Client: The target is N-(5'-phosphoribosyl)anthranilate isomerase from Lentisphaerota.

Target sequence: MHTLIKICGLTNGDDAKFAADAGADLLGFIFAPGSPRKVEPEKVREIVKQLPANVKKVGVFRDAANPEIISIMDLCGLDIVQLHGHETPETAKVLALEYEVWKAIPFTSSAAFAESLKFQDYTQLADSDKQGNDCNWSLAMLTARRRRLFLAGGIAVENAAHAVETVCPAGLDICSGVEKQPGIKDHRKITEIINRIRKADRIQEEIHEKHSF

Starting minibinder: SEEEREKLKEALRELIEEARELGLDEDEDVQEFIDLFEEDPDEVIDLIPGIDAEYVNAFLDTARKEGGEKGKEGIKAAIKYLLNEFKRARRRR

In silico complex, binder last:
Amino acid sequence: MHTLIKICGLTNGDDAKFAADAGADLLGFIFAPGSPRKVEPEKVREIVKQLPANVKKVGVFRDAANPEIISIMDLCGLDIVQLHGHETPETAKVLALEYEVWKAIPFTSSAAFAESLKFQDYTQLADSDKQGNDCNWSLAMLTARRRRLFLAGGIAVENAAHAVETVCPAGLDICSGVEKQPGIKDHRKITEIINRIRKADRIQEEIHEKHSF
Amino acid sequence: SEEEREKLKEALRELIEEARELGLDEDEDVQEFIDLFEEDPDEVIDLIPGIDAEYVNAFLDTARKEGGEKGKEGIKAAIKYLLNEFKRARRRR
Repeated sequence: MHTLIKICGLTNGDDAKFAADAGADLLGFIFAPGSPRKVEPEKVREIVKQLPANVKKVGVFRDAANPEIISIMDLCGLDIVQLHGHETPETAKVLALEYEVWKAIPFTSSAAFAESLKFQDYTQLADSDKQGNDCNWSLAMLTARRRRLFLAGGIAVENAAHAVETVCPAGLDICSGVEKQPGIKDHRKITEIINRIRKADRIQEEIHEKHSF
Repeated sequence: SEEEREKLKEALRELIEEARELGLDEDEDVQEFIDLFEEDPDEVIDLIPGIDAEYVNAFLDTARKEGGEKGKEGIKAAIKYLLNEFKRARRRR
């Protein structure tokens, strides 16, 4: 098993390159208005030029119009659209003609059930909400068994290995948990969390192989 | 399996019972789903992908713990989704 690692909320080239070199599989750039981690498309374009081709670049949007999303994705050379608002399956379907599309869903209430089913054809990201309510890991675990799911919401050095073991997600999305301050990453925390996730994967793989019947 | 099918039907019956207790069957779409399921529960579970008893039961448990308007809204949204998927799938047959 290989848990994918996404480092999100990158605002500068040094942090982005460090995360890629440290072994992140995906890097996220936020274009949502009002985010303390919002970054201008022209800056993201310059950052992406310096990144290795094997790391995936994710554009994070909240309720943006499809033409704006397409323009930013093309300008910056991004791979994946992450829809983080109240977007509809119809919006996702249109974007999916050109891009891989992910849908972020607050897994903080029973509403996640219907939302997860509505978007079952897309990679989903189970998140906390703006009010600080935690992601329901039991519901996330059951969803991850059924469809491709990234786990977000307060993932940090202290809980990342437990998240891998408990939820078994396709990947972890990490933003504030590896920061010094909003939008500025702590490189030591990035190295440490990646090491813990990779160790958790090796342990889970060894356990799985030893339980052959 | 037949056991898994019967468990899913039981979970959906419990979802429907909860909806009735909460008065959600006043909504035309909720009542339509109830009628379709009670008429032919096997057809309903055959045509709606992505659910099983464990998943539905976990959803119900979550909605019950929330209670109030939040729990009601979760149950209503789930049933409306199930109705729409069933009708889409049946139209394609």

Consultant: The structures and binding effects discussed here, however plausible, are computed rather than measured.

Client: Does editing the binder's Ala77 to Val strengthen binding?

Consultant: No, predicted binding gets weaker. In helix 5, both side chains only graze the target's Ala114, so the contacts do not explain the loss. Ala77 stays.

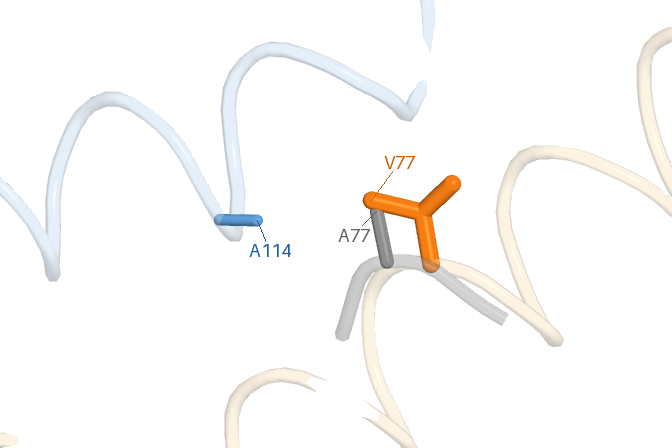
Ala77 to Val near the target's Ala114, with the old side chain gray, the new one orange and target residues blue. Throughout, dashed lines are the polar contacts of just the one model drawn; a bond that most other predictions lack is treated as absent in the text.

Client: What is your best estimate for Tyr81 to Phe: stronger, weaker or unchanged binding?

Consultant: Weaker, by this prediction. Tyr81, in helix 5, lies against the target's Leu117 and Lys118 and hydrogen-bonds to Gln120 and the Leu117 backbone. Phe keeps the packing and adds Ala114 but loses both bonds, suggesting that the hydroxyl matters. Tyr81 stays.

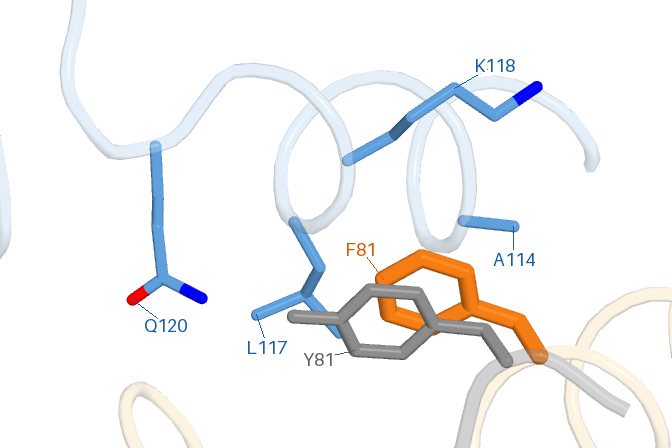
Tyr81 to Phe, with the target's Ala114, Leu117, Lys118 and Gln120.

Client: Does Glu54 to Asp disrupt association with the target?

Consultant: Yes, predicted association suffers. From helix 4, Glu54 rests on the target's Leu142 and forms salt bridges with Arg145 and Arg146. Asp has the same charge but only brushes Arg146, probably because it is one carbon too short. Glu54 stays.

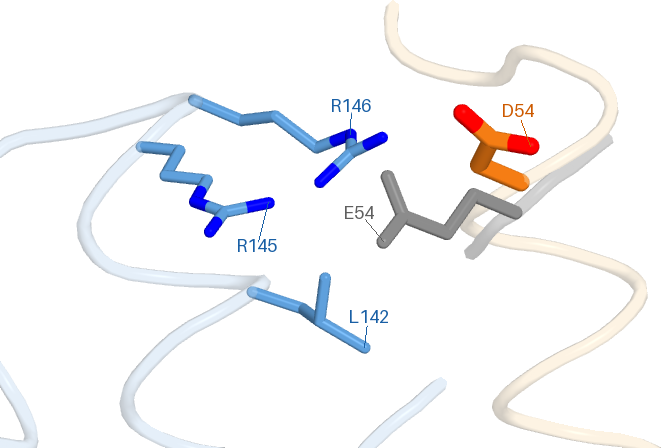
Glu54 to Asp, with the target's Leu142, Arg145 and Arg146.

Client: Tell me whether the Phe59 to Leu variant gains or loses affinity.

Consultant: It gains predicted affinity. Phe59, in helix 4, contacts the target's Ser110 and Phe113, while Leu keeps only Phe113. A compact, branched hydrophobic group may fit better, although the contacts alone do not show why. This variant becomes the working design.

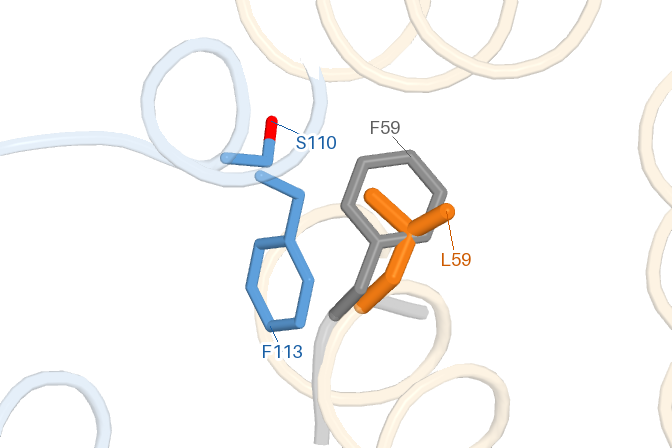
Phe59 to Leu, with the target's Ser110 and Phe113.

Client: Is Glu66 to Ile harmful or helpful to the complex?

Consultant: Very harmful, as modelled. Glu66, in helix 4, sits against the target's Ser109 and Ser110 and hydrogen-bonds to both the backbone and side chain of Ser110. The Ile side chain cannot make such bonds, which may be why no reliable bound arrangement emerges. The edit is dropped.

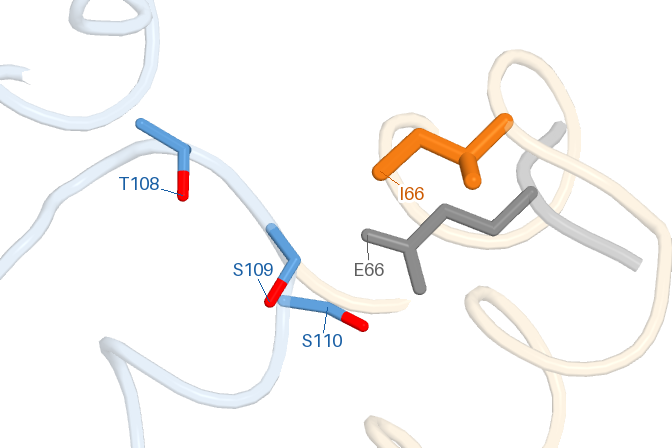
Glu66 to Ile, with the target's Thr108, Ser109 and Ser110.

Client: Do Asp52 to Ile and Tyr55 to Gln together strengthen binding?

Consultant: No, predicted binding gets much weaker, and the binder's placement becomes uncertain. Asp52, in a loop, forms a salt bridge with the target's Arg146. Tyr55, in helix 4, covers the target's Phe113, Leu117, Leu142 and Arg146 and hydrogen-bonds to Arg147. Losing either the charge or the hydrophobic cover could be responsible. Neither edit is kept.

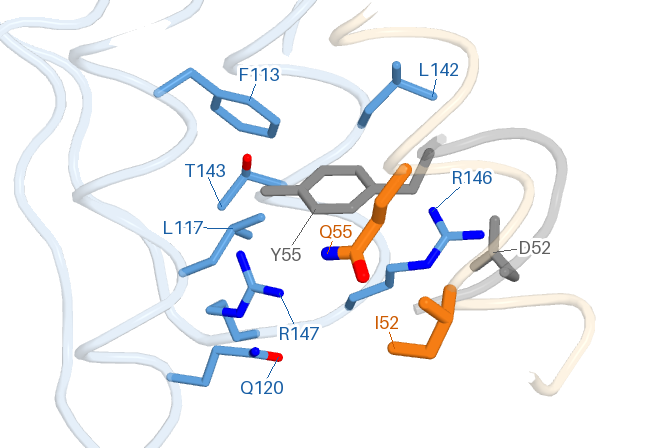
Asp52 to Ile and Tyr55 to Gln, with target residues including Phe113, Leu117, Leu142, Arg146 and Arg147.

Client: Would you estimate that Gly74 to Leu strengthens, weakens or preserves binding?

Consultant: It weakens it greatly, by this estimate. Gly74, in helix 5, just skims the target's Ser110 and Ala111. With Leu there is no dependable model of the complex, so I infer that the gap is too narrow for it. Gly74 stays.

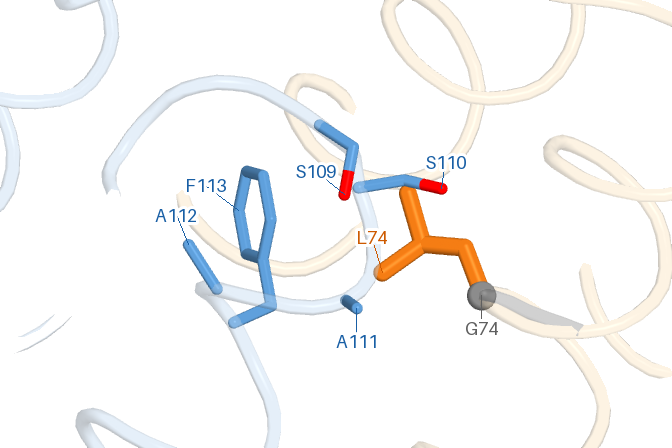
Gly74 to Leu, laid onto the earlier design's pose, with the target's Ser109 through Phe113.

Client: Do Gly50 to Asn and Glu66 to Asp together disrupt association?

Consultant: No, they are predicted to promote it. In the binder's loop, Gly50's backbone hydrogen bond to the target's Arg147 gives way to Asn packing and hydrogen bonding with the target's Gln120. Asp66 keeps the Ser109 contact and both Ser110 bonds, though it no longer packs against Ser110. The binder's Thr62 gains contact with Ser109, while its Ile51 leaves Leu117. Neither edit can be credited alone, and both join the working design.

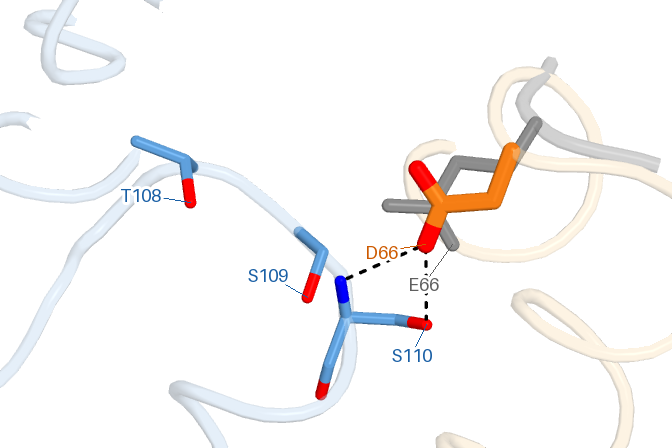
Glu66 to Asp, with the target's Thr108, Ser109 and Ser110.

Client: Does the variant with Glu54 to Met and Ala78 to Pro gain or lose affinity?

Consultant: It loses a great deal of predicted affinity and cannot be placed reliably on the target. Met lacks the charge that pairs Glu54 with the target's Arg145 and Arg146. Ala78 only grazes the target's Ala114, but proline could distort helix 5. Either may be to blame, and both are dropped.

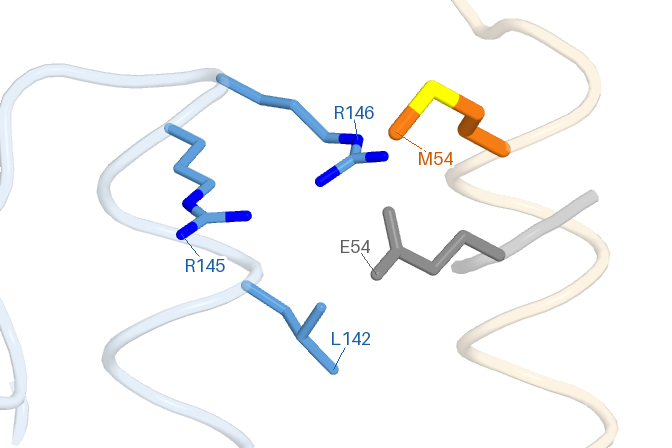
Glu54 to Met, with the target's Leu142, Arg145 and Arg146.

Client: Is Glu21 to Lys harmful or helpful?

Consultant: Neither; it is predicted to be roughly neutral. This helix 1 position has no lasting target contact with either residue, which probably explains why reversing the charge matters little. Glu21 stays.

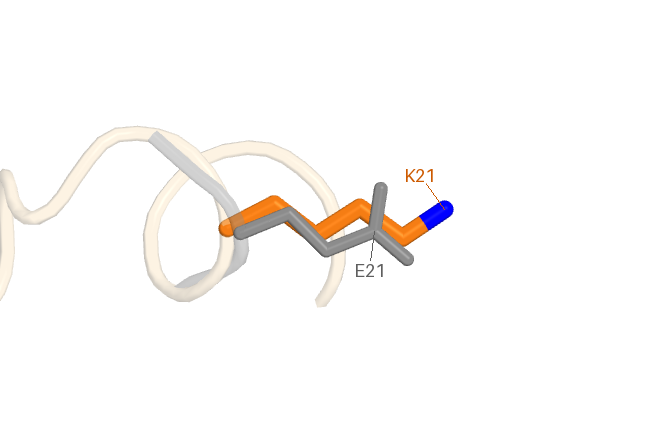
Glu21 to Lys, with no target residue close enough to be drawn.

Client: Does Tyr55 to Ile strengthen binding?

Consultant: Yes, it strengthens predicted binding. Ile keeps Tyr's packing against the target's Phe113, Leu117 and Arg146 but gives up the hydrogen bond to Arg147. The binder's Leu59 now reaches Ala114, while its Asn50 leaves Gln120 and its Ala58 leaves Phe113. Compact hydrophobic packing appears to count for more here than the lost bonds. Ile55 joins the working design.

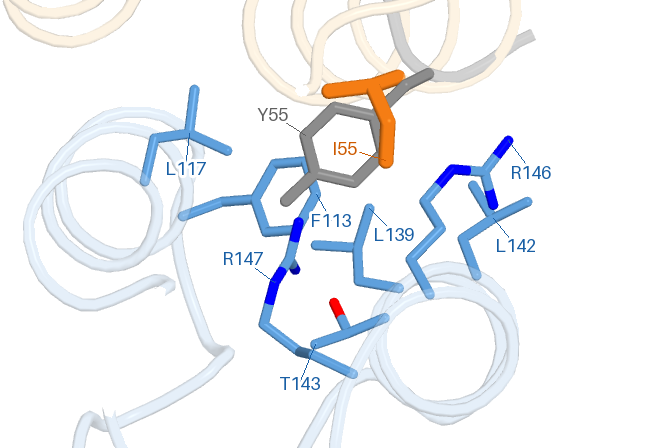
Tyr55 to Ile, with target residues including Phe113, Leu117, Arg146 and Arg147.

Client: What is your best estimate for Asp66 to Ser together with Gly71 to Thr?

Consultant: Much weaker binding, by this prediction. Ser66 loses Asp's contact with the target's Ser109 and both bonds to Ser110. Gly71, in helix 5, skims Ser110, whereas Thr makes no lasting contact. The binder's Tyr81 also loses both hydrogen bonds. New contacts from the binder's Asn50 to Gln120, Leu59 to Ser110 and Tyr81 to Ala114 apparently do not compensate. The two edits' effects cannot be separated, and neither is kept.

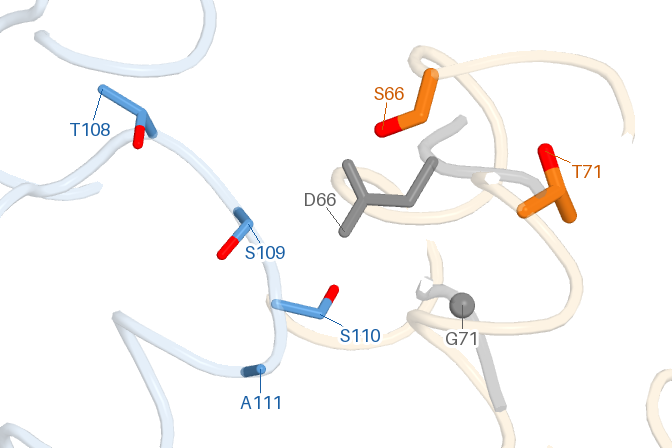
Asp66 to Ser and Gly71 to Thr, with the target's Thr108, Ser109, Ser110 and Ala111.

Client: In the present working design, does Gly74 to Leu disrupt association?

Consultant: Yes, severely, according to the prediction. Gly74 now lies near the target's Ala114 as well as Ser110 and Ala111, and Leu again leaves the binder without a credible placement. The intervening edits seem to make no room for it, so Gly74 stays.

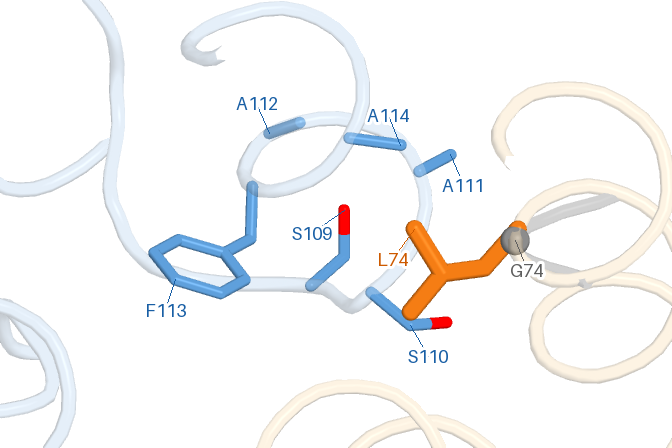
Gly74 to Leu, laid onto the earlier design's pose, with the target's Ser109 through Ala114.

Client: Tell me whether the Leu59 to Met variant gains or loses affinity.

Consultant: It loses much of its predicted affinity. Met keeps Leu's contacts with the target's Phe113 and Ala114 and adds Leu117, while the binder's Ile55 picks up Leu142. These contacts do not explain the drop. Since Leu also outdoes Phe, its particular shape may be what suits this spot. Leu59 stays.

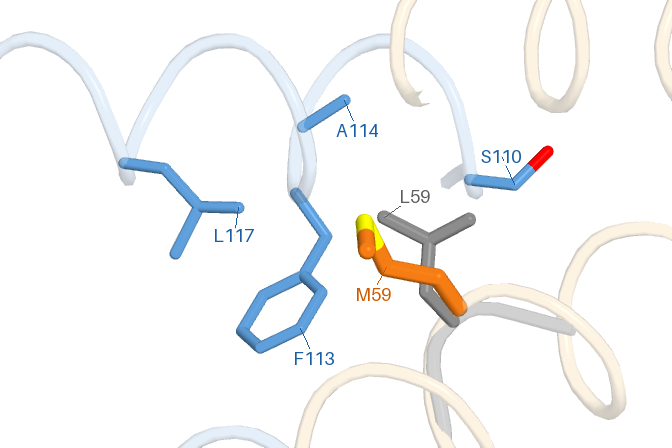
Leu59 to Met, with the target's Ser110, Phe113, Ala114 and Leu117.

Client: Is Gly74 to Glu harmful or helpful?

Consultant: Very harmful, as computed, with no trustworthy bound arrangement. Charged Glu does poorly near the target's Ser110, Ala111 and Ala114, just as hydrophobic Leu does, so bulk is the likely problem. Gly74 stays.

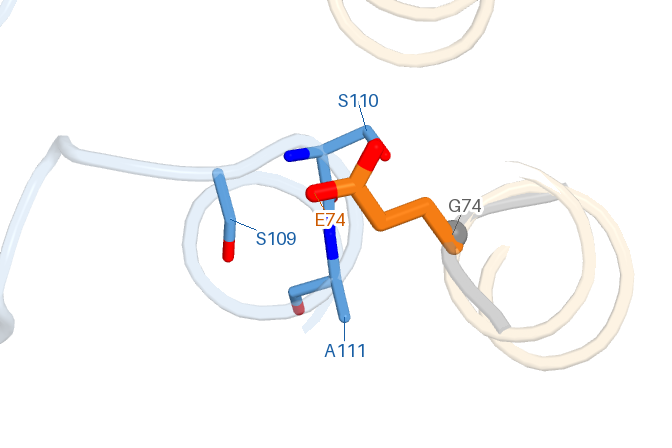
Gly74 to Glu, laid onto the earlier design's pose, with the target's Ser109, Ser110 and Ala111.

Client: Does Ile55 to Trp strengthen binding?

Consultant: No, predicted binding gets much weaker. Trp keeps the contacts with the target's Phe113 and Leu117 but trades Arg146 for Ala114. The binder's Asn50 regains its hydrogen bond and packing with Gln120, and its Leu59 meets Ser110. With Ile also ahead of Tyr, a large ring probably fits this patch less well. Ile55 stays.

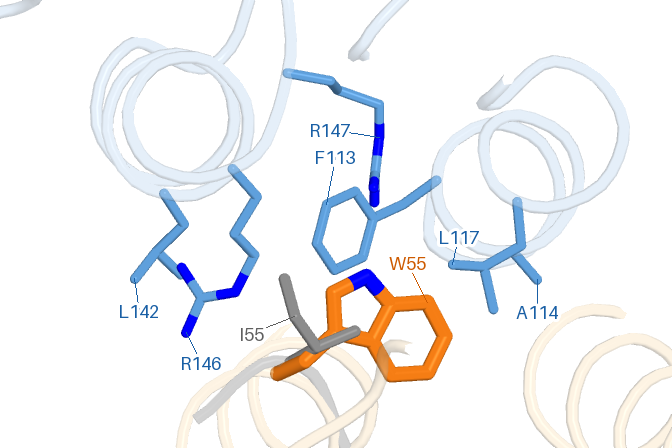
Ile55 to Trp, with target residues including Phe113, Ala114, Leu117 and Arg146.

Client: Which design is best overall?

Consultant: The one carrying Gly50 to Asn, Tyr55 to Ile, Phe59 to Leu and Glu66 to Asp. Its interface is modelled with confidence, and it is predicted to bind far better than the starting design.

Its sequence: SEEEREKLKEALRELIEEARELGLDEDEDVQEFIDLFEEDPDEVIDLIPNIDAEIVNALLDTARKDGGEKGKEGIKAAIKYLLNEFKRARRRR

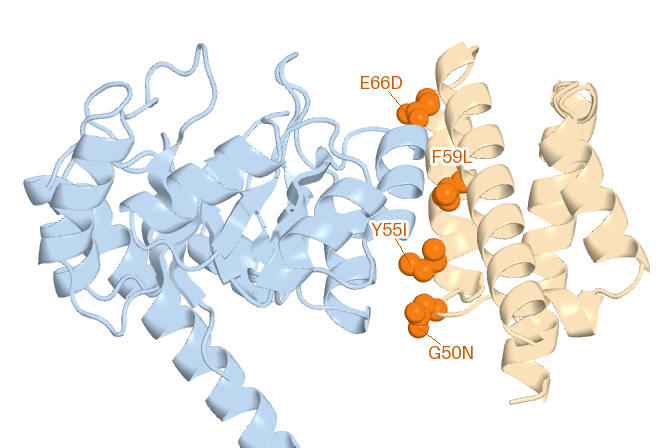
The final complex, with the target pale blue, the binder pale orange and side chains that differ from the start as orange spheres.

Client: What does this target want from a binder?

Consultant: The predictions favor compact, branched hydrophobic side chains, Ile55 and Leu59, over the target's Phe113, Ala114 and Leu117. Beside them, acidic residues meet the target's arginines: Asp52 pairs with Arg146, and Glu54 has the length to reach both Arg145 and Arg146.

At the target's Ser109 and Ser110, the predictions favor a carboxylate at binder position 66, with Thr62 packing alongside. They also favor Tyr81, whose hydroxyl can bond to the target's Gln120 and Leu117 backbone. The binder's Asn50 makes no steady contact in the final design, so its value is uncertain.

On this evidence, avoid bulk at binder position 74, Val at 77, large rings at 55, Phe or Met at 59, Asp at 54, Ile at 66 and Phe at 81. Extra contacts alone are a poor guide to predicted affinity here.